Engineer: The target is 4a-hydroxytetrahydrobiopterin dehydratase from Bacteroidota: MWKKEDQKLVREFTFNSFAAALAFIQEVGLLAEAHHHHPTIINTHSQVRLELTTHDADHTITGKDYALAEAIDSLEATDPASSRRQ

The starting antibody Fv, numbered sequentially along each chain, is: VH: QVQLVQSGAEVKKPGSSVKVSCKASGYTFTDYILSWVRQAPGQGLEYLGYIIPEYGTTNYNEKFKGRVTITADKSTSTAYMELSSLRSEDTAVYYCARDDDPDYELDGPLVWGQGTMVTVSS VL: DVVMTQSPLSLPVTLGQPASISCRSSQSLVDSKGIIDLNWFQQRPGQSPRRLIYKASNRDSGVPDRFSGSGSGTDFTLKISRVEAEDVGVYYCMQIQFLRPTFGQGTKLEIK

In silico complex, binder last:
Amino acid sequence: MWKKEDQKLVREFTFNSFAAALAFIQEVGLLAEAHHHHPTIINTHSQVRLELTTHDADHTITGKDYALAEAIDSLEATDPASSRRQ
Amino acid sequence: QVQLVQSGAEVKKPGSSVKVSCKASGYTFTDYILSWVRQAPGQGLEYLGYIIPEYGTTNYNEKFKGRVTITADKSTSTAYMELSSLRSEDTAVYYCARDDDPDYELDGPLVWGQGTMVTVSS
Amino acid sequence: DVVMTQSPLSLPVTLGQPASISCRSSQSLVDSKGIIDLNWFQQRPGQSPRRLIYKASNRDSGVPDRFSGSGSGTDFTLKISRVEAEDVGVYYCMQIQFLRPTFGQGTKLEIK
Repeated sequence: MWKKEDQKLVREFTFNSFAAALAFIQEVGLLAEAHHHHPTIINTHSQVRLELTTHDADHTITGKDYALAEAIDSLEATDPASSRRQ
Repeated sequence: QVQLVQSGAEVKKPGSSVKVSCKASGYTFTDYILSWVRQAPGQGLEYLGYIIPEYGTTNYNEKFKGRVTITADKSTSTAYMELSSLRSEDTAVYYCARDDDPDYELDGPLVWGQGTMVTVSS
Repeated sequence: DVVMTQSPLSLPVTLGQPASISCRSSQSLVDSKGIIDLNWFQQRPGQSPRRLIYKASNRDSGVPDRFSGSGSGTDFTLKISRVEAEDVGVYYCMQIQFLRPTFGQGTKLEIK
């Protein structure tokens, strides 16, 4: 579940493996290119943290962020706020 | 003057669907998130979901996912909420409400419609 | 989902006396900058809800200054310094810190 944090939409994802985390990041990258709107992506092992904000709107949350968040949640590999961490 | 005007009261049978409209005026419809909230008689407020009219992006309360559909028609500045497979427990007043922030941030419903009573009876 | 728990559910108050309504969240609602997206609503009998407080402590325009909000973390309070007859109704907290917004179950304020 996405949370508002420091003028960003933030969500953490946990996967069964590093390979699964990288596959998810690649899918997020494709969505970001299609939306012309790019997240901050932080990957540590099997964990991915995504941060969405609109830099040219003075680093605030905008409709672009909400639209990208919904598209990311529609990926079959995503699991809402509930952890897949084992 | 910012205003949300909802469609009239409805009486429905179990298993049918209802579609409630919410016509917006006095502001740029596509600039704000619009939420749907319901209230069963004598009960509390329950959030159904929201729509970002500019993008058609929706987010639904998981309790209603699969039964609720929220849409928007930009050409008429009108949002819709449809609830399917109606049960007696769905008897409630249904409200549309516009969010506070024109930047599409979800800051909380500020401008409320008058409510639409939907009665589900067998 | 974040569960919001209000206390008390029924609050009889003598006119002119203070009232206090508690709201507790199942998760912290505070971000690293101290921003708290918690709203308070008033619903008078037969009316649509009216927002009183946004971001935990800010009164909306036209809301009397006898209403105040406070709290942090998981514990939040709405206070009415001197209850008036027009304050009768049901009060709800609502969190929007997480994208699936949730309401408390409501507190019915009534005059003894």

Analyst: All structures and binding effects here are computed predictions, not laboratory measurements.

Engineer: The first variant changes VL aspartate 31 to proline. The aspartate touches target Glu5 and hydrogen-bonds to the Asp6 backbone. True or false: predicted binding weakens.

Analyst: True, so the start remains the baseline. The proline cannot be placed reliably, but it lacks that hydrogen-bonding side chain, which may explain the loss.

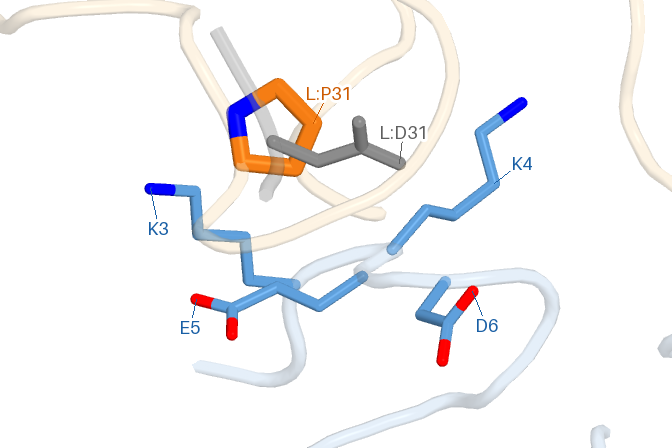
VL aspartate 31 (gray) to proline (orange), with target Lys3 to Asp6 (blue). In every panel, a dashed line is a polar contact in that particular model; only those that persist from model to model count as bonds in the text.

Engineer: Next come VH glutamate 105 to asparagine and VL glutamine 97 to lysine. The glutamate grazes target Lys4, Ile61 and Tyr66; the glutamine touches target Lys3 and hydrogen-bonds to the Lys4 backbone. Stronger or weaker?

Analyst: Much stronger in prediction, making this the baseline. VL Lys97 adds a salt bridge to target Glu5, and the VH Asn105 backbone bonds to target Lys4, though VH Asp107 loses its bridge there. Charge pairing probably helps, but the mutations are not separated here.

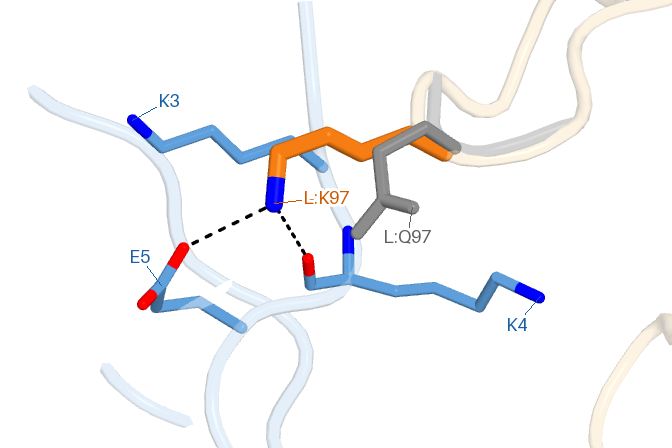
VL glutamine 97 to lysine, with target Lys3, Lys4 and Glu5.

Engineer: Take VH aspartate 103 to glycine with VL leucine 99 to tyrosine. The aspartate skims target Ile61 and Thr62; the leucine nestles against target Trp2, Leu9 and Tyr66. Is predicted binding increased, decreased or unchanged?

Analyst: Greatly decreased. The glycine makes no lasting contact, and the tyrosine loses target Leu9. A poorly fitting ring or a floppier loop could be responsible.

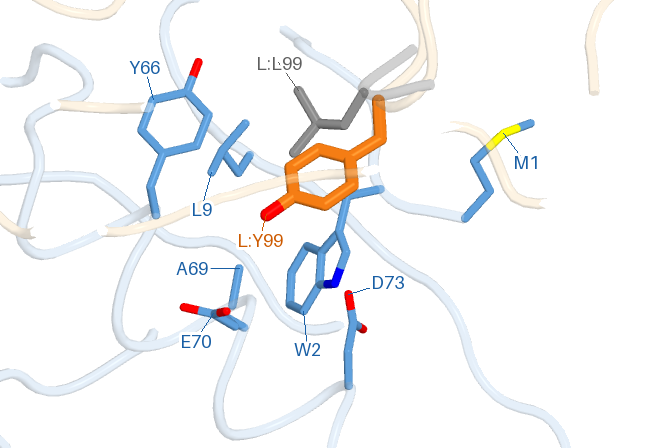
VL leucine 99 to tyrosine, with target Trp2, Leu9 and Tyr66.

Engineer: Now VH tyrosine 50 to glutamate and VH tyrosine 104 to arginine. Both tyrosines touch target Tyr66, the latter also Thr62 and Gly63. The predicted consequence?

Analyst: Decline. The glutamate hardly reaches target Tyr66, and the arginine finds no stable partner. Trading aromatic packing for unpaired charges may be costly.

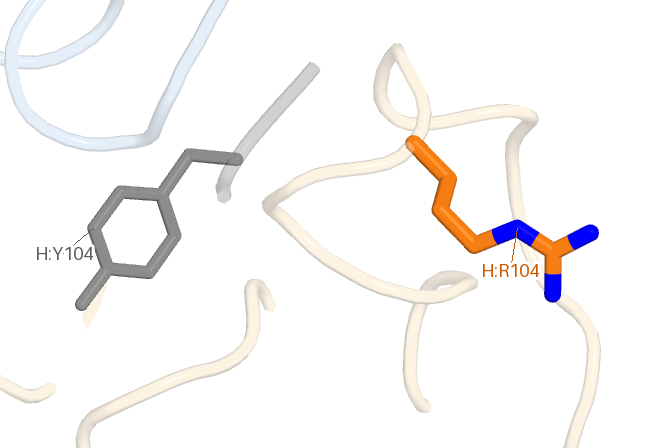
VH tyrosine 104 to arginine, with the old binder overlaid on the new pose.

Engineer: Consider VL isoleucine 96 to threonine, where the backbone hydrogen-bonds to target Lys4. True or false: modelled binding loosens.

Analyst: False; it is predicted to tighten, and this becomes the baseline. Threonine keeps the same bond, so the contacts don't explain the gain.

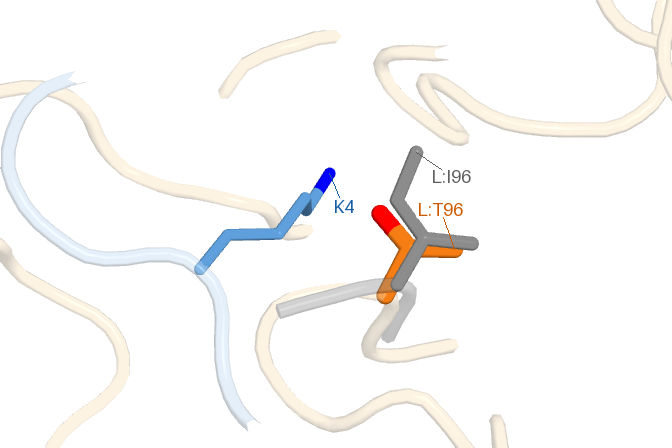
VL isoleucine 96 to threonine, with target Lys4.

Engineer: What about VL lysine 97 to glutamine? The lysine pairs with target Glu5 and bonds to the Lys4 backbone. Would you expect a stronger or weaker binder?

Analyst: Far weaker, by prediction. The backbone bonding survives, but the salt bridge goes. This isolates VL Lys97 and suggests that its charge matters greatly.

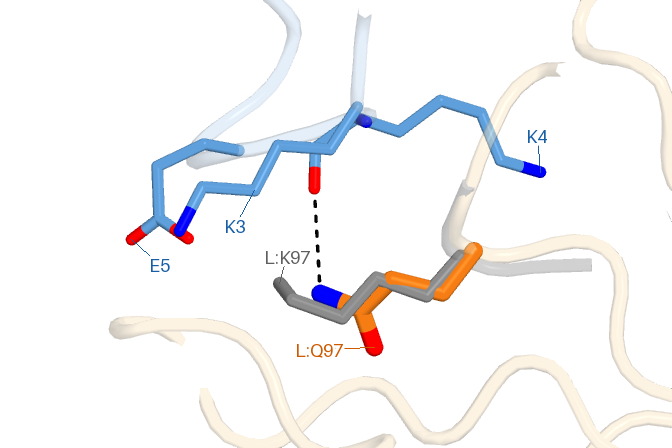
VL lysine 97 to glutamine, with target Lys3, Lys4 and Glu5.

Engineer: Next are VH threonine 58 to proline and VH tyrosine 104 to aspartate. The threonine hydrogen-bonds to target Glu70; the tyrosine lies against target Thr62, Gly63 and Tyr66. How would you classify predicted binding?

Analyst: About unchanged, and the baseline stays. Both new residues make only glancing contact, while VH Asn59 picks up target Glu70, perhaps compensating.

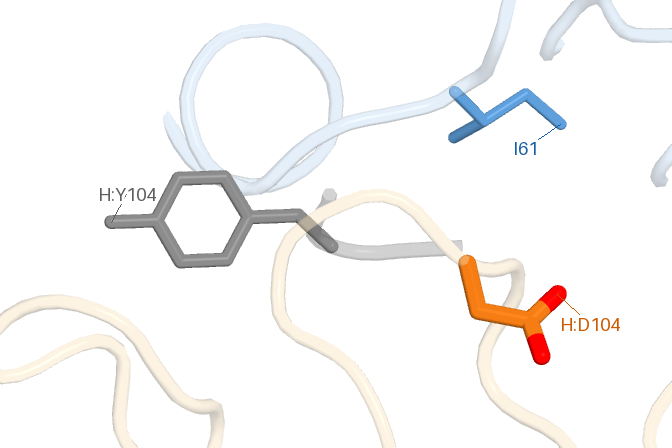
VH tyrosine 104 to aspartate near target Ile61, with the old binder overlaid on the new pose.

Engineer: Try VL lysine 33 to serine with VL lysine 97 to glutamine. These lysines form salt bridges to target Asp6 and Glu5, respectively. The prediction, briefly?

Analyst: A steep decline. Both bridges vanish. The glutamine mutation alone causes a large predicted loss, so the serine's share is unclear.

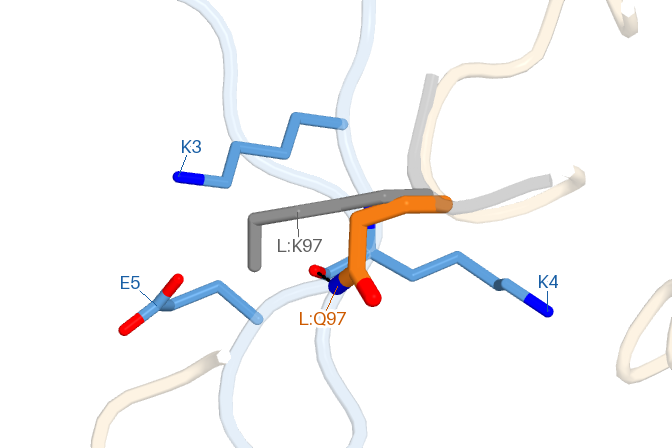
VL lysine 97 to glutamine, with target Lys3 to Glu5.

Engineer: Now VH threonine 57 to histidine. The threonine rests against target Tyr66, Ala67 and Glu70. True or false: predicted binding is less tight.

Analyst: True. Histidine keeps target Ala67 and hydrogen-bonds to Glu70 but leaves Tyr66, and VH Thr58 loses its backbone bond to target Glu70. A compact residue probably fits this helix better.

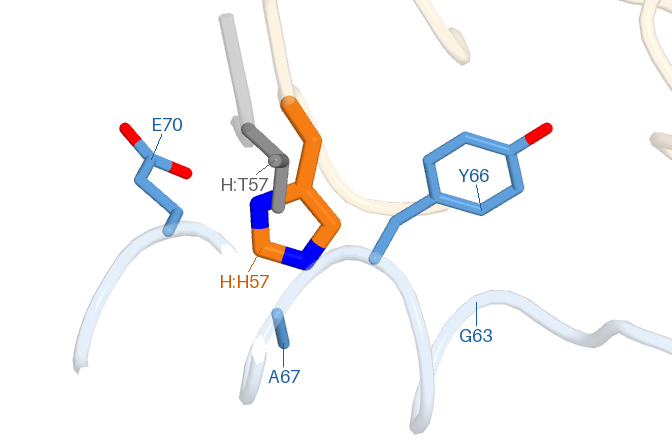
VH threonine 57 to histidine, with target Tyr66, Ala67 and Glu70.

Engineer: Consider VL leucine 99 to arginine, where leucine meets target Trp2, Leu9 and Tyr66. Stronger or weaker?

Analyst: Much weaker in the model. Arginine forms salt bridges to target Glu70 and Asp73 but abandons Leu9 and Tyr66, while VH Thr58 lets go of target Glu70. The new charge pairs apparently cannot replace hydrophobic packing.

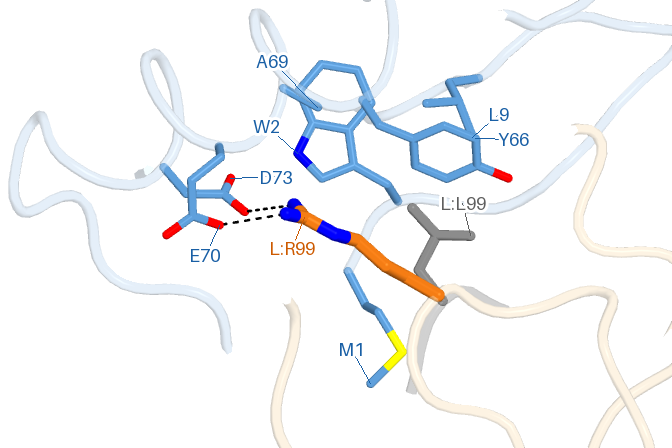
VL leucine 99 to arginine, with target Trp2, Leu9, Tyr66, Glu70 and Asp73.

Engineer: Take VL aspartate 37 to leucine and VL lysine 97 to proline. The old residues pair with target Lys4 and Glu5, respectively. Is computed binding increased, decreased or unchanged?

Analyst: Sharply decreased. The leucine touches target Lys4 and the proline target Lys3, but both salt bridges disappear, which is the likely cost.

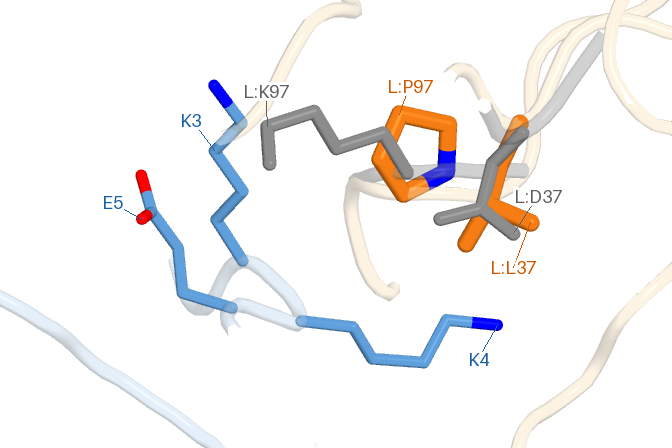
VL lysine 97 to proline and aspartate 37 to leucine, with target Lys3 to Glu5.

Engineer: Next, VH aspartate 103 to glutamate and VH tyrosine 104 to phenylalanine. The aspartate brushes target Ile61 and Thr62; the tyrosine covers target Thr62, Gly63 and Tyr66. The predicted effect?

Analyst: Negligible, so the baseline holds. The contacts persist, suggesting that the tyrosine hydroxyl adds little.

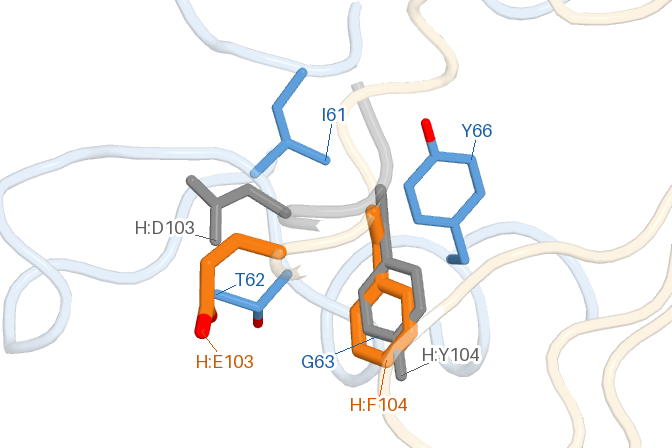
VH tyrosine 104 to phenylalanine and aspartate 103 to glutamate, with target Ile61 to Gly63 and Tyr66.

Engineer: Now VH threonine 58 to arginine and VL leucine 99 to phenylalanine. The threonine bonds to target Glu70; the leucine contacts target Trp2, Leu9 and Tyr66. True or false: expected binding weakens.

Analyst: True. The arginine holds target Glu70 only through its backbone. The phenylalanine keeps leucine's partners and adds target Ala69, but VL Arg100 loses target Met1. Extra bulk may disturb the fit, though either mutation could be responsible.

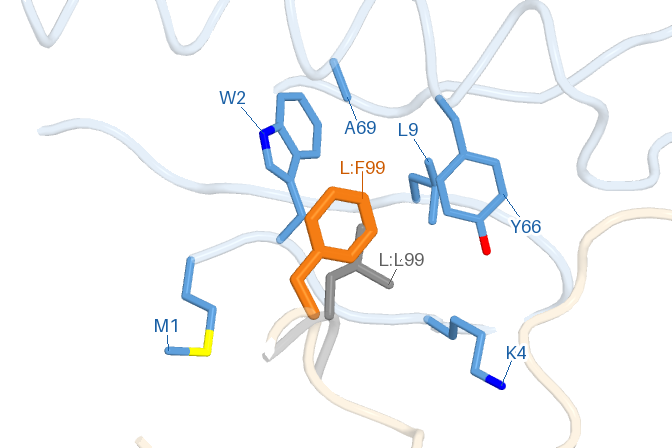
VL leucine 99 to phenylalanine, with target Met1, Trp2, Leu9, Tyr66 and Ala69.

Engineer: Try VH tyrosine 104 to threonine with VL lysine 33 to tyrosine. The former sits on target Thr62, Gly63 and Tyr66; the latter pairs with target Asp6. Stronger or weaker?

Analyst: Weaker, as modelled. The threonine only skims its patch. The new tyrosine touches target Asp6 without balancing its charge, and VL Asp31 now lies close to that acid, so repulsion may contribute.

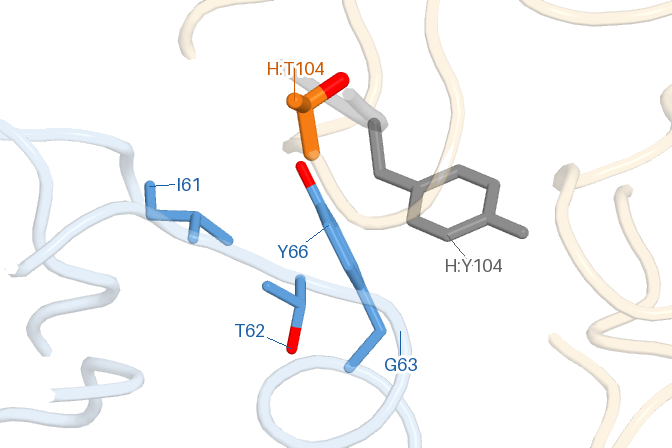
VH tyrosine 104 to threonine, with target Ile61 to Gly63 and Tyr66.

Engineer: Consider VH aspartate 103 to asparagine and VH tyrosine 104 to asparagine. Again, the aspartate grazes target Ile61 and Thr62, and the tyrosine meets target Thr62, Gly63 and Tyr66. How would you classify predicted binding?

Analyst: Increased, and both mutations join the baseline. VH Asn103 bonds backbone to backbone with target Gly63. VH Asn104 makes little contact, but VH Asn105 leaves target Lys4 to settle against Ile61 and Tyr66, hydrogen-bonding to the latter. The pair may let the loop seat better.

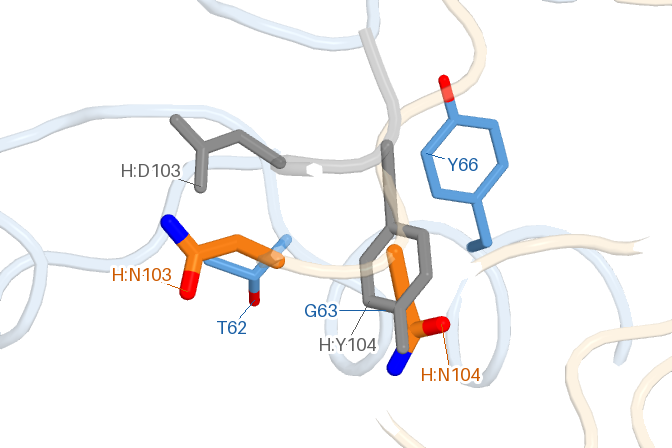
VH aspartate 103 and tyrosine 104 each to asparagine, with target Thr62, Gly63 and Tyr66.

Engineer: Take VH isoleucine 52 to valine, where isoleucine presses on target Tyr66. A verdict on the predicted consequence?

Analyst: Decline. Valine still touches target Tyr66 and VH Ile33 joins it, but VH Asn105 loses its packing there. The shorter side chain may loosen the fit around the ring.

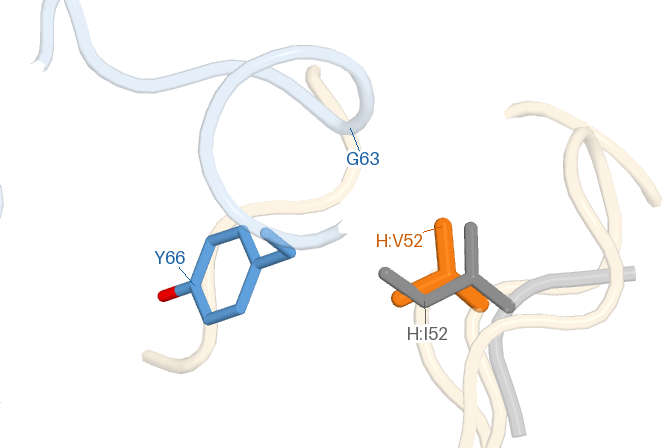
VH isoleucine 52 to valine, with target Gly63 and Tyr66.

Engineer: Which variant is best overall?

Analyst: The one with VH Asn103, Asn104 and Asn105 plus VL Thr96 and Lys97. Its interface is confidently modelled, and its predicted binding far exceeds the start's: VH: QVQLVQSGAEVKKPGSSVKVSCKASGYTFTDYILSWVRQAPGQGLEYLGYIIPEYGTTNYNEKFKGRVTITADKSTSTAYMELSSLRSEDTAVYYCARDDDPNNNLDGPLVWGQGTMVTVSS VL: DVVMTQSPLSLPVTLGQPASISCRSSQSLVDSKGIIDLNWFQQRPGQSPRRLIYKASNRDSGVPDRFSGSGSGTDFTLKISRVEAEDVGVYYCMQTKFLRPTFGQGTKLEIK

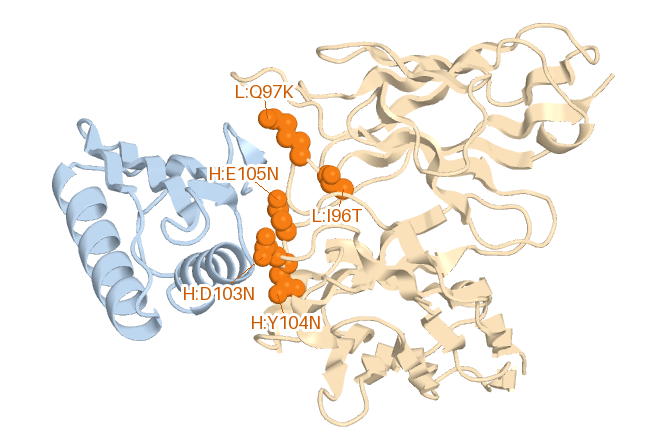
The final complex, with the target pale blue, the binder pale orange and side chains differing from the start as orange spheres.

Engineer: What does this target want from a binder?

Analyst: Along the target's N-terminal strand, the predictions favor backbone pairing and complementary charge: above all VL Lys97 opposite target Glu5, with VL Asp37 and VH Asp107 around target Lys4. They also prefer aspartate to proline at VL 31 and threonine to isoleucine at VL 96.

Target Trp2, Leu9 and Tyr66 appear to suit an aliphatic leucine at VL 99. Against the target helix, the predictions favor hydrophobic VH Ile52, compact VH Thr57 and neutral, polar asparagines at VH 103 to 105, with no ring needed at 104. They disfavor removing the charge at VL 97, shortening VH 52, enlarging VH 57, and placing arginine or possibly an aromatic residue at VL 99, even when new contacts appear.